Side-chain edits in a minibinder against a Bacillota HTH cro/C1-type domain-containing protein

Target sequence: MKTITQELLDGLKNADDIKAFLDLHEQDFLSQSLIDYLNELMNEKNITVAQVAKNSGIGEYVYKIFNGERNAKRDTLVAISFGMHLTFEETQLLLRIAKFAILDSRDRRDGIIIYALTHGLSIFECDDLLNNDNLITLV

Starting binder sequence: SRAALEALDEALERQLQVVQVARHETEDEADDLEEAGELDDEIEEALEEIIQELHGQRFALRRRIERVEREIRALQ

In silico complex, binder last:
Amino acid sequence: MKTITQELLDGLKNADDIKAFLDLHEQDFLSQSLIDYLNELMNEKNITVAQVAKNSGIGEYVYKIFNGERNAKRDTLVAISFGMHLTFEETQLLLRIAKFAILDSRDRRDGIIIYALTHGLSIFECDDLLNNDNLITLV
Amino acid sequence: SRAALEALDEALERQLQVVQVARHETEDEADDLEEAGELDDEIEEALEEIIQELHGQRFALRRRIERVEREIRALQ
């Protein structure tokens, strides 16, 4: 099976209109940068994808993100941040790499997420806080 | 017994895993149908009902797991 990187390289070699190709595949380029950062973090923190699956609240679905089969949504990346025990700063960089809005302390929902991350709460504890405040849960 | 509670905890965790995966896969199915222009109102409503049911099951399983794990700790 070809990686997303190999597929993009093959497509670039055959593209007739570079701007149209790049625009069409913009999300694929962002996904590869994101997966690279996620793998770097796992290596630095000595954690496995299986541990992320267990702790992120999305289970083995996380493998679809790491193998490039699906592009992570913003809430999925936040859930993965909990599963990897990322710091607030690491989470903000992850969201920035993926071109999502970073967590904003002025936003009520994001404020609860920031509180949960910085106090070492689990994804499930964070979702309890969100649910109790009648906000959409992360997972 | 402790062994029985640990086996129950493992079974509940496996069920939670299945529910978590199923929910996200159902969301992916809805996304795929929408991208294909095949997500009509009836299908969308049915998929949303499934997602809401799985969401409720996740909360219920999480509460059961928390109770079982408290009982295990009480035997320490």
């Amino acid at each position: 099976m070809k990686t997303i990187t190999q597929e993009l390289l093959d497509g670039l070699k055959n593209a007739d209109d570079i701007k149209a190709f790049l625009d069409l595949h913009e999300q694929d380029f962002l996904s590869q940068s994101l997966i690279d950062y996620l793998n770097e973090l796992m290596n630095e923190k000595n954690i496995t994808v299986a541990q992320v699956a267990k702790n992120s609240g999305i289970g083995e679905y996380v493998y679809k993100i790491f193998n490039g089969e699906r592009n992570a949504k913003r809430d999925t990346l936040v859930a993965i941040s909990f599963g990897m025990h990322l710091t607030f700063e690491e989470t903000q960089l992850l969201l920035r790499i993926a071109k999502f809005a970073i967590l904003d302390s002025r936003d009520r929902r994001d404020g609860i997420i920031i509180y949960a991350l910085t106090h070492g709460l689990s994804i499930f504890e964070c979702d309890d806080l969100l649910n109790n405040d009648n906000l959409i849960t992360l997972v | 017994s402790r062994a029985a509670l640990e086996a129950l905890d493992e079974a509940l965790e496996r069920q939670l895993q299945v529910v978590q995966v199923a929910r996200h896969e159902t969301e992916d199915e809805a996304d795929d149908l929408e991208e294909a222009g095949e997500l009509d109102d009836e299908i969308e409503e049915a998929l949303e009902e499934i997602i809401q049911e799985l969401h409720g099951q996740r909360f219920a399983l999480r509460r059961r797991i928390e109770r079982v794990e408290r009982e295990i700790r009480a035997l320490q």

Helix 1 of the 76-residue binder lies along the target's Gly57 to Lys64 stretch and reaches its basic loop residues Arg70 and Lys73. Helix 2 faces target Phe124, Asp127, Asp128 and Asn131, with the loop bearing Thr137 and Val139 nearby. All structures here are models, and the effects on binding are computed from them, not measured. Each mutant is compared with the working design, initially the starting sequence, and every edit is to the binder.

The first mutant combines His55Phe and Phe59Glu in helix 2, where His55 rests against target Thr137 and Phe59 against target Asn131. It comes out behind in the prediction. Phe55 only grazes target Thr137 and Val139, Glu59 sits near target Asp128, and binder Arg63 loses its salt bridge to that aspartate. Charge repulsion is a plausible cause, though the edits are not separated.

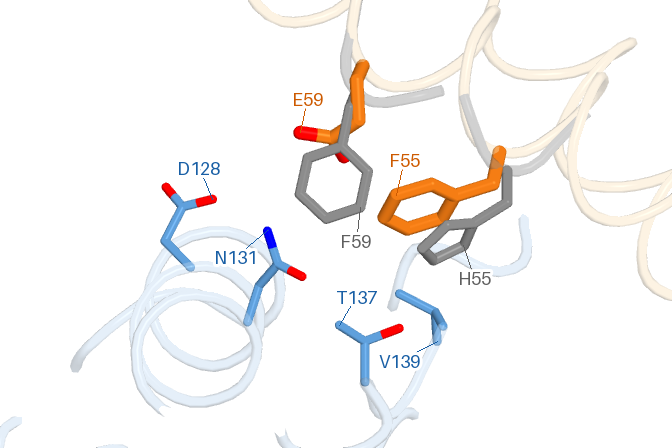
His55Phe and Phe59Glu with target Asp128, Asn131, Thr137 and Val139, with old side chains gray, new ones orange and target residues blue. Here and below, any dashes link polar atoms that lie close in one sampled model; the description keeps to bonds found in a majority of the models.

Asp28Ser shortens a helix 1 residue that hydrogen-bonds to target Tyr61, forms a salt bridge with target Arg70 and lies against both. The mutant is far less likely to bind, by the model. No reliable bound arrangement emerges, suggesting that the carboxylate helps hold the binder in place.

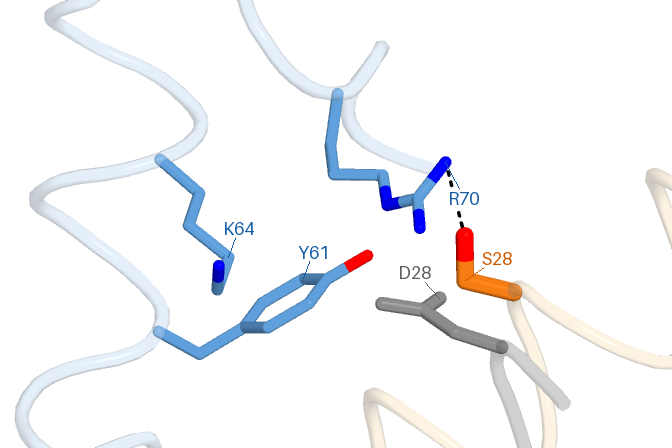
Asp28Ser with target Tyr61, Lys64 and Arg70.

His55Leu and Arg62His alter the helix 2 residues touching target Thr137 and Phe124, respectively. The pair is computed to be favorable and enters the working design. Leu55 makes only light contact with target Thr137 and Val139, while His62 stays against Phe124, which binder Arg58 now also reaches. Closer packing around that aromatic ring may help, but neither edit can be credited alone.

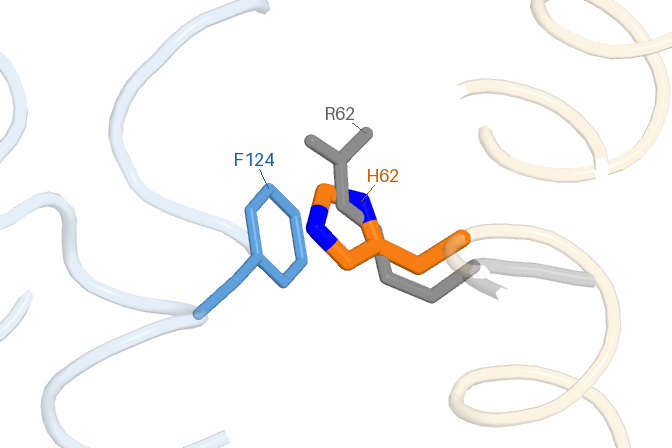
Arg62His with target Phe124.

Glu27Lys reverses the charge of a helix 1 residue that just brushes target Lys73. This mutant comes out ahead in the prediction and is carried forward. Lys27 has no persistent partner, while binder His24 gains contact with target Val139 and binder Phe59 with target Thr137. The contacts offer no direct explanation.

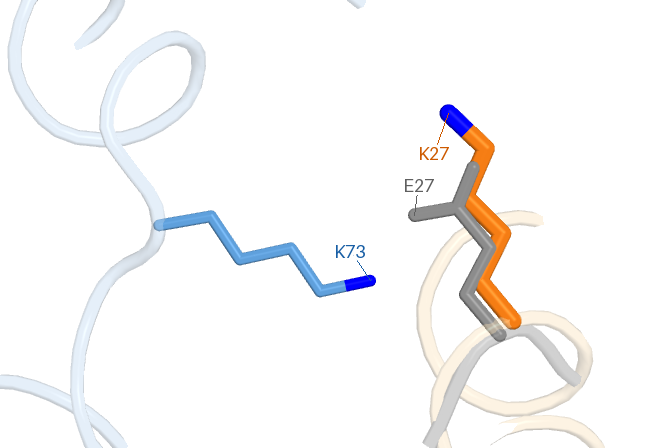
Glu27Lys with target Lys73.

Asp28Leu puts a hydrocarbon of similar shape in place of the acid bonded to target Tyr61 and Arg70. It is expected to be a much weaker binder. Leucine still touches Tyr61, but the hydrogen bond and salt bridge vanish, the binder shifts, and its Gln17 leaves target Gly59 and Glu60. Shape apparently cannot replace polar bonding here.

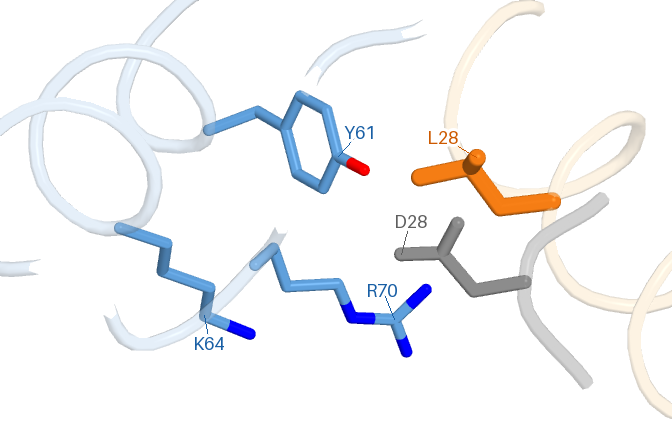
Asp28Leu with target Tyr61, Lys64 and Arg70.

Gln17Leu comes with Arg58Lys. Gln17, in helix 1, lies over target Gly59 and Glu60 and hydrogen-bonds to the Glu60 backbone; Arg58, in helix 2, pairs with target Asp127. Together the edits are computed to be strongly unfavorable. Lys58 keeps the salt bridge and adds a hydrogen bond to the target's Val139 backbone, whereas Leu17 merely skims Gly59. The lost bond at 17 is the more evident suspect, although the lysine may contribute.

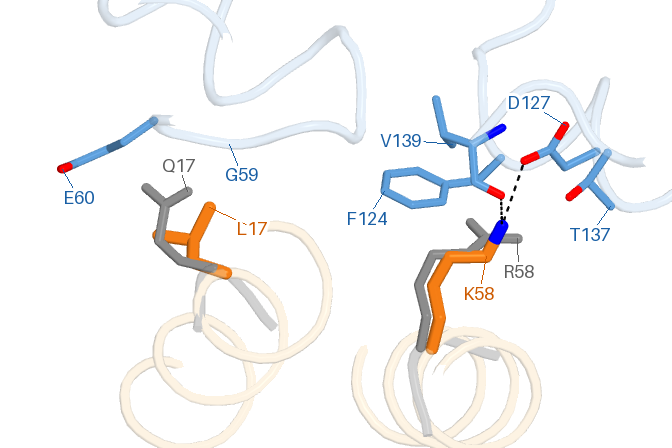
Arg58Lys and Gln17Leu with target Gly59, Glu60, Phe124, Asp127, Thr137 and Val139.

Val21Phe enlarges a helix 1 side chain resting on target Glu60. The mutant falls behind in the prediction. The ring spreads across target Glu60, Tyr61 and Lys64, but binder Gln17 no longer packs against Glu60, so the bulk may crowd its neighbor.

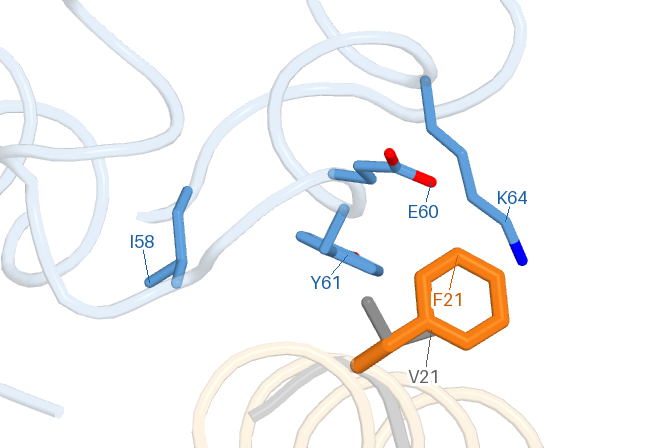
Val21Phe with target Ile58, Glu60, Tyr61 and Lys64.

Gln17Glu turns the amide beside target Gly59 and Glu60 into an acid of the same length. By the model, binding becomes less likely. The packing and backbone hydrogen bond survive, which points to repulsion from the Glu60 carboxylate as the probable cost.

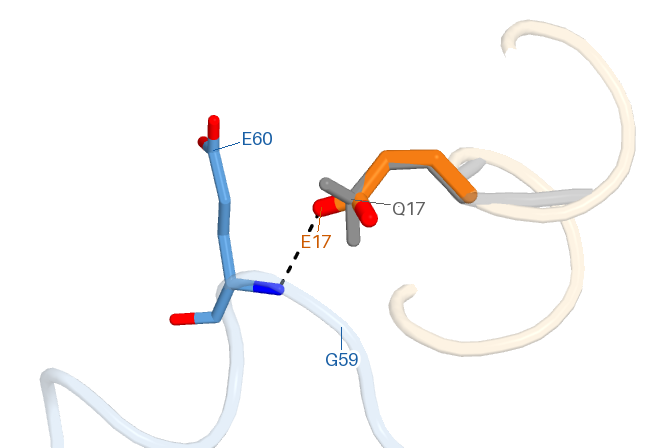
Gln17Glu with target Gly59 and Glu60.

Asp32Gln neutralizes the other helix 1 acid paired with target Arg70. A much weaker binder is expected. Gln32 hardly reaches the arginine, and binder Glu25 loses its packing against target Lys64. Arg70 seems to need a negative partner at 32 as well as at 28.

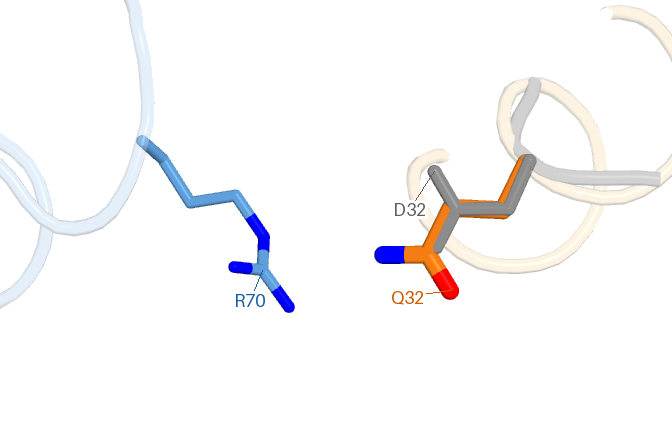
Asp32Gln with target Arg70.

Asp28Tyr places a large polar aromatic where the aspartate engages target Tyr61 and Arg70. It comes out far behind in the prediction. Tyr28 lies against target Tyr61, Arg70 and Lys73 and hydrogen-bonds to target Thr76 and the backbone of Asn71 and Lys73. This broader footprint apparently cannot repay the lost salt bridge and Tyr61 hydrogen bond, which leucine also lacks.

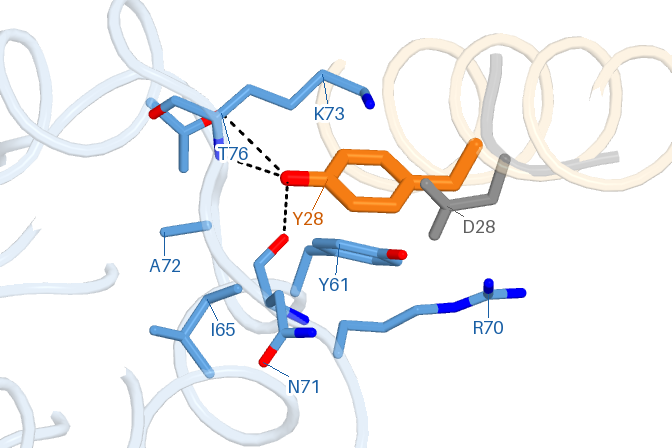
Asp28Tyr with target Tyr61, Ile65, Arg70, Asn71, Ala72, Lys73 and Thr76.

Gln17Arg and Phe59Tyr change the residue bonded to the target's Glu60 backbone and the ring resting on target Asn131 and Thr137. The combination is computed to be highly unfavorable. Arg17 trades the backbone bond for a salt bridge with Glu60, and Tyr59 sits only loosely by target Asp127, Asp128, Asn131 and Thr137. Either loss of close fit could be responsible.

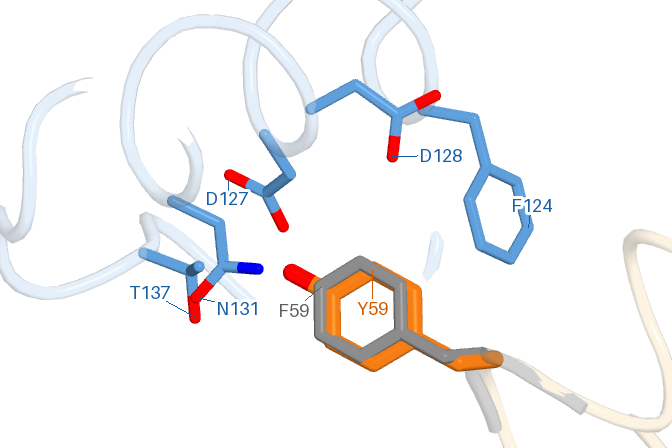
Phe59Tyr with target Phe124, Asp127, Asp128, Asn131 and Thr137.

His24Gln is paired with Glu66Val. His24, in helix 1, touches target Ile58, Tyr61 and Val139, while Glu66, in helix 2, has no steady partner at this stage. The mutant is expected to be a stronger binder and becomes the working design. Gln24 retains Ile58 and Tyr61, and Val66 makes no lasting contact. Removing an acid that lay near target Asp128 in the starting design might help, but the contacts do not settle the cause.

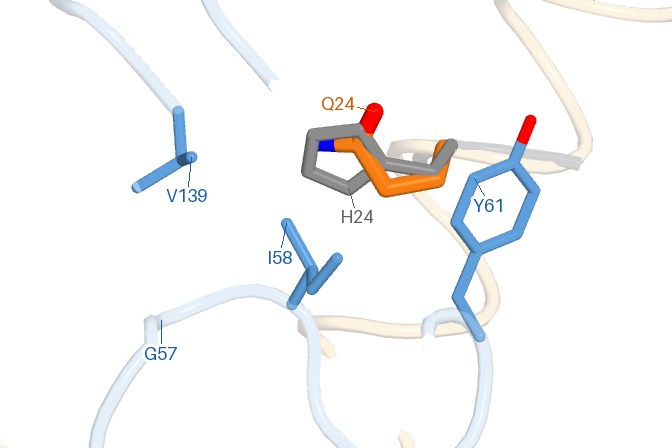
His24Gln with target Gly57, Ile58, Tyr61 and Val139.

Gln17Leu returns with Asp31Ser, replacing the amide bonded to the target's Glu60 backbone and the helix 1 acid paired with target Lys73. The model makes this mutant less likely to bind. Leu17 grazes target Ala53 and Gly59, and Ser31 scarcely meets Lys73. Each edit gives up a polar interaction, so both may share the cost.

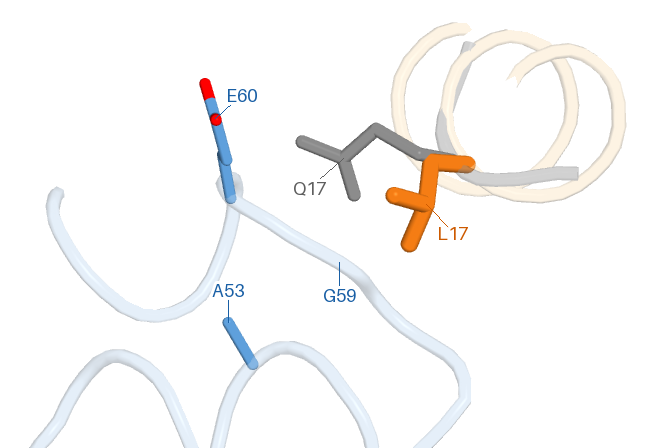
Gln17Leu with target Ala53, Gly59 and Glu60.

Gln17Asp shortens and charges the residue at target Gly59 and Glu60, while Gln24His restores histidine against target Ile58 and Tyr61. The mutant comes out about level in the prediction and is not adopted. Asp17 keeps the backbone hydrogen bond despite the neighboring like charge, and His24 regains target Val139. A good fit of the shorter side chain may offset repulsion, though the histidine clouds this reading.

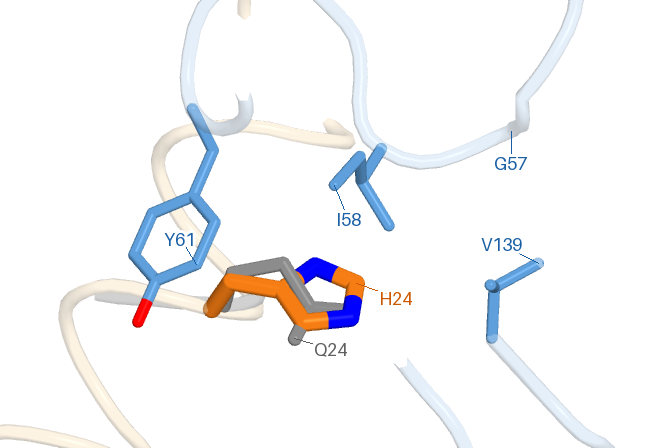
Gln24His with target Gly57, Ile58, Tyr61 and Val139.

Gln17Trp and Asp28Leu make hydrophobic both the residue bonded to the target's Glu60 backbone and the one bonded to target Tyr61 and Arg70. Binding is computed to be far less likely. Trp17 lies against target Lys54 instead. Leu28 touches Tyr61 and Arg70, and its backbone hydrogen-bonds to the latter, but the salt bridge is gone. The earlier result for Asp28Leu alone suggests that it could account for much of the loss.

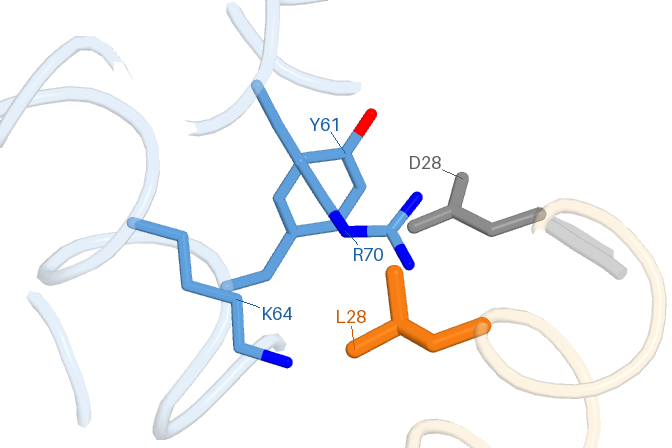
Asp28Leu with target Tyr61, Lys64 and Arg70.

Gln17Asn removes one methylene from the amide that touches target Gly59 and bonds to the Glu60 backbone. The edit is computed to be favorable and joins the working design. Asn17 nestles against Glu60 and hydrogen-bonds to both its backbone and its side chain, while helix 2 gains contact with target Phe124, Thr137 and Val139. A short amide probably suits this spot because it can donate a hydrogen bond to the carboxylate that an acid would repel.

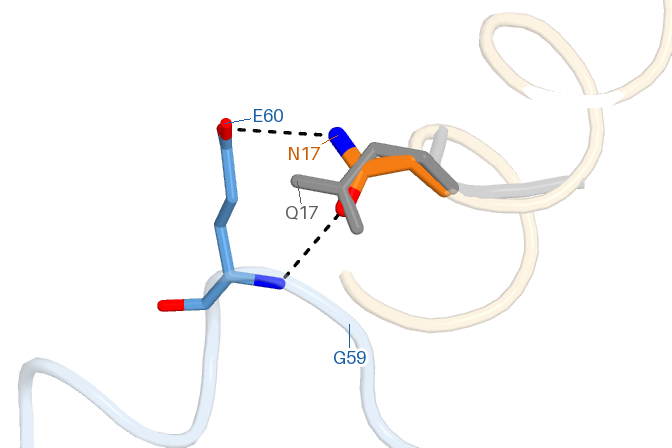
Gln17Asn with target Gly59 and Glu60.

Asn17Arg exchanges that close partner of target Glu60 for a long cation. The mutant is expected to be a weaker binder. A salt bridge forms with Glu60, but the asparagine's hydrogen bonds and packing disappear, and binder Val21 loses target Tyr61. Close fit to the backbone seems to matter more here than opposite charge.

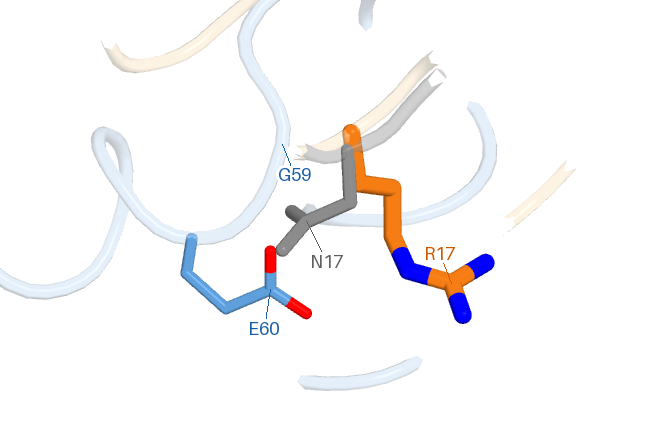
Asn17Arg with target Gly59 and Glu60.

Leu16Lys and Asp31Leu alter helix 1 residues that rest on target Phe124 and pair with target Lys73, respectively. They come out behind in the prediction. Lys16 still touches the ring, but Leu31 has only glancing contact with Lys73. The broken salt bridge is a likely cost, as with Asp31Ser, although position 31 is never edited alone.

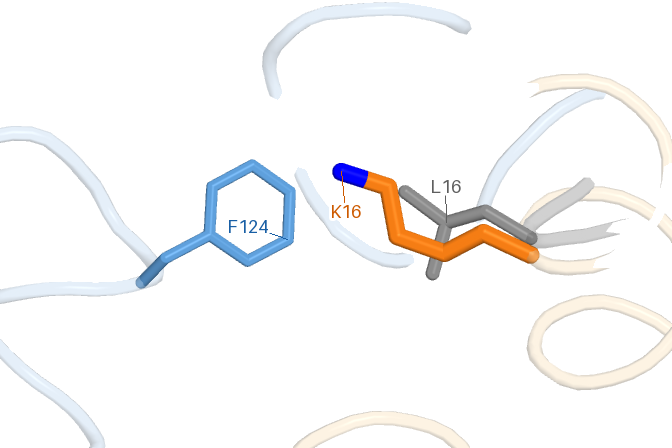
Leu16Lys with target Phe124.

The best design overall carries Gln17Asn, His24Gln, Glu27Lys, His55Leu, Arg62His and Glu66Val. It comes out far ahead of the start in the prediction, with a confidently modelled interface.

Final binder sequence: SRAALEALDEALERQLNVVQVARQETKDEADDLEEAGELDDEIEEALEEIIQELLGQRFALHRRIVRVEREIRALQ

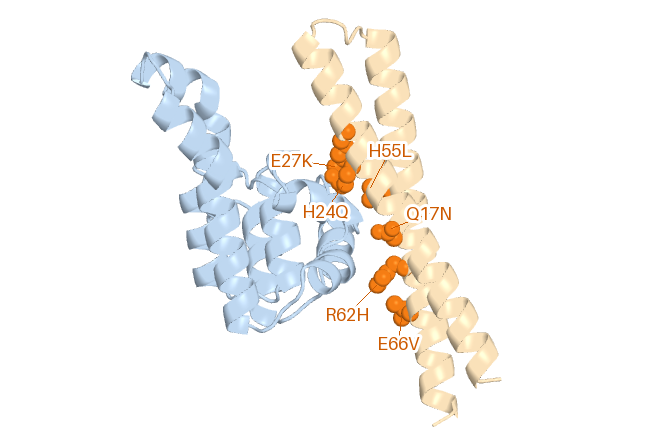
The final complex, with the target pale blue, the binder pale orange and side chains that differ from the start as orange spheres.

Against this target, the predictions favor a polar, partly acidic face on helix 1. Binder Asp28 and Asp32 matter most, with both engaging target Arg70 and Asp28 also bonding to target Tyr61. Asp31 opposite target Lys73 appears worth keeping, and Glu25 pairs with target Lys64. Position 17 does best with a short neutral amide that bonds to target Glu60, and position 21 with compact valine rather than phenylalanine. Binder Gln20 and Arg23, though untested, hydrogen-bond to the target backbone at Gly57 and Val139.

On helix 2, the favored arrangement has Leu55 at target Thr137, Arg58 paired with target Asp127, Phe59 by target Asn131 and His62 against target Phe124, although this evidence comes from paired edits. The predictions argue against removing the acids at 28 and 32, against leucine, arginine or glutamate at 17 and, more tentatively, against an acid near target Asp128. Added bulk or new contacts do not make up for losing a well-placed polar bond in these models.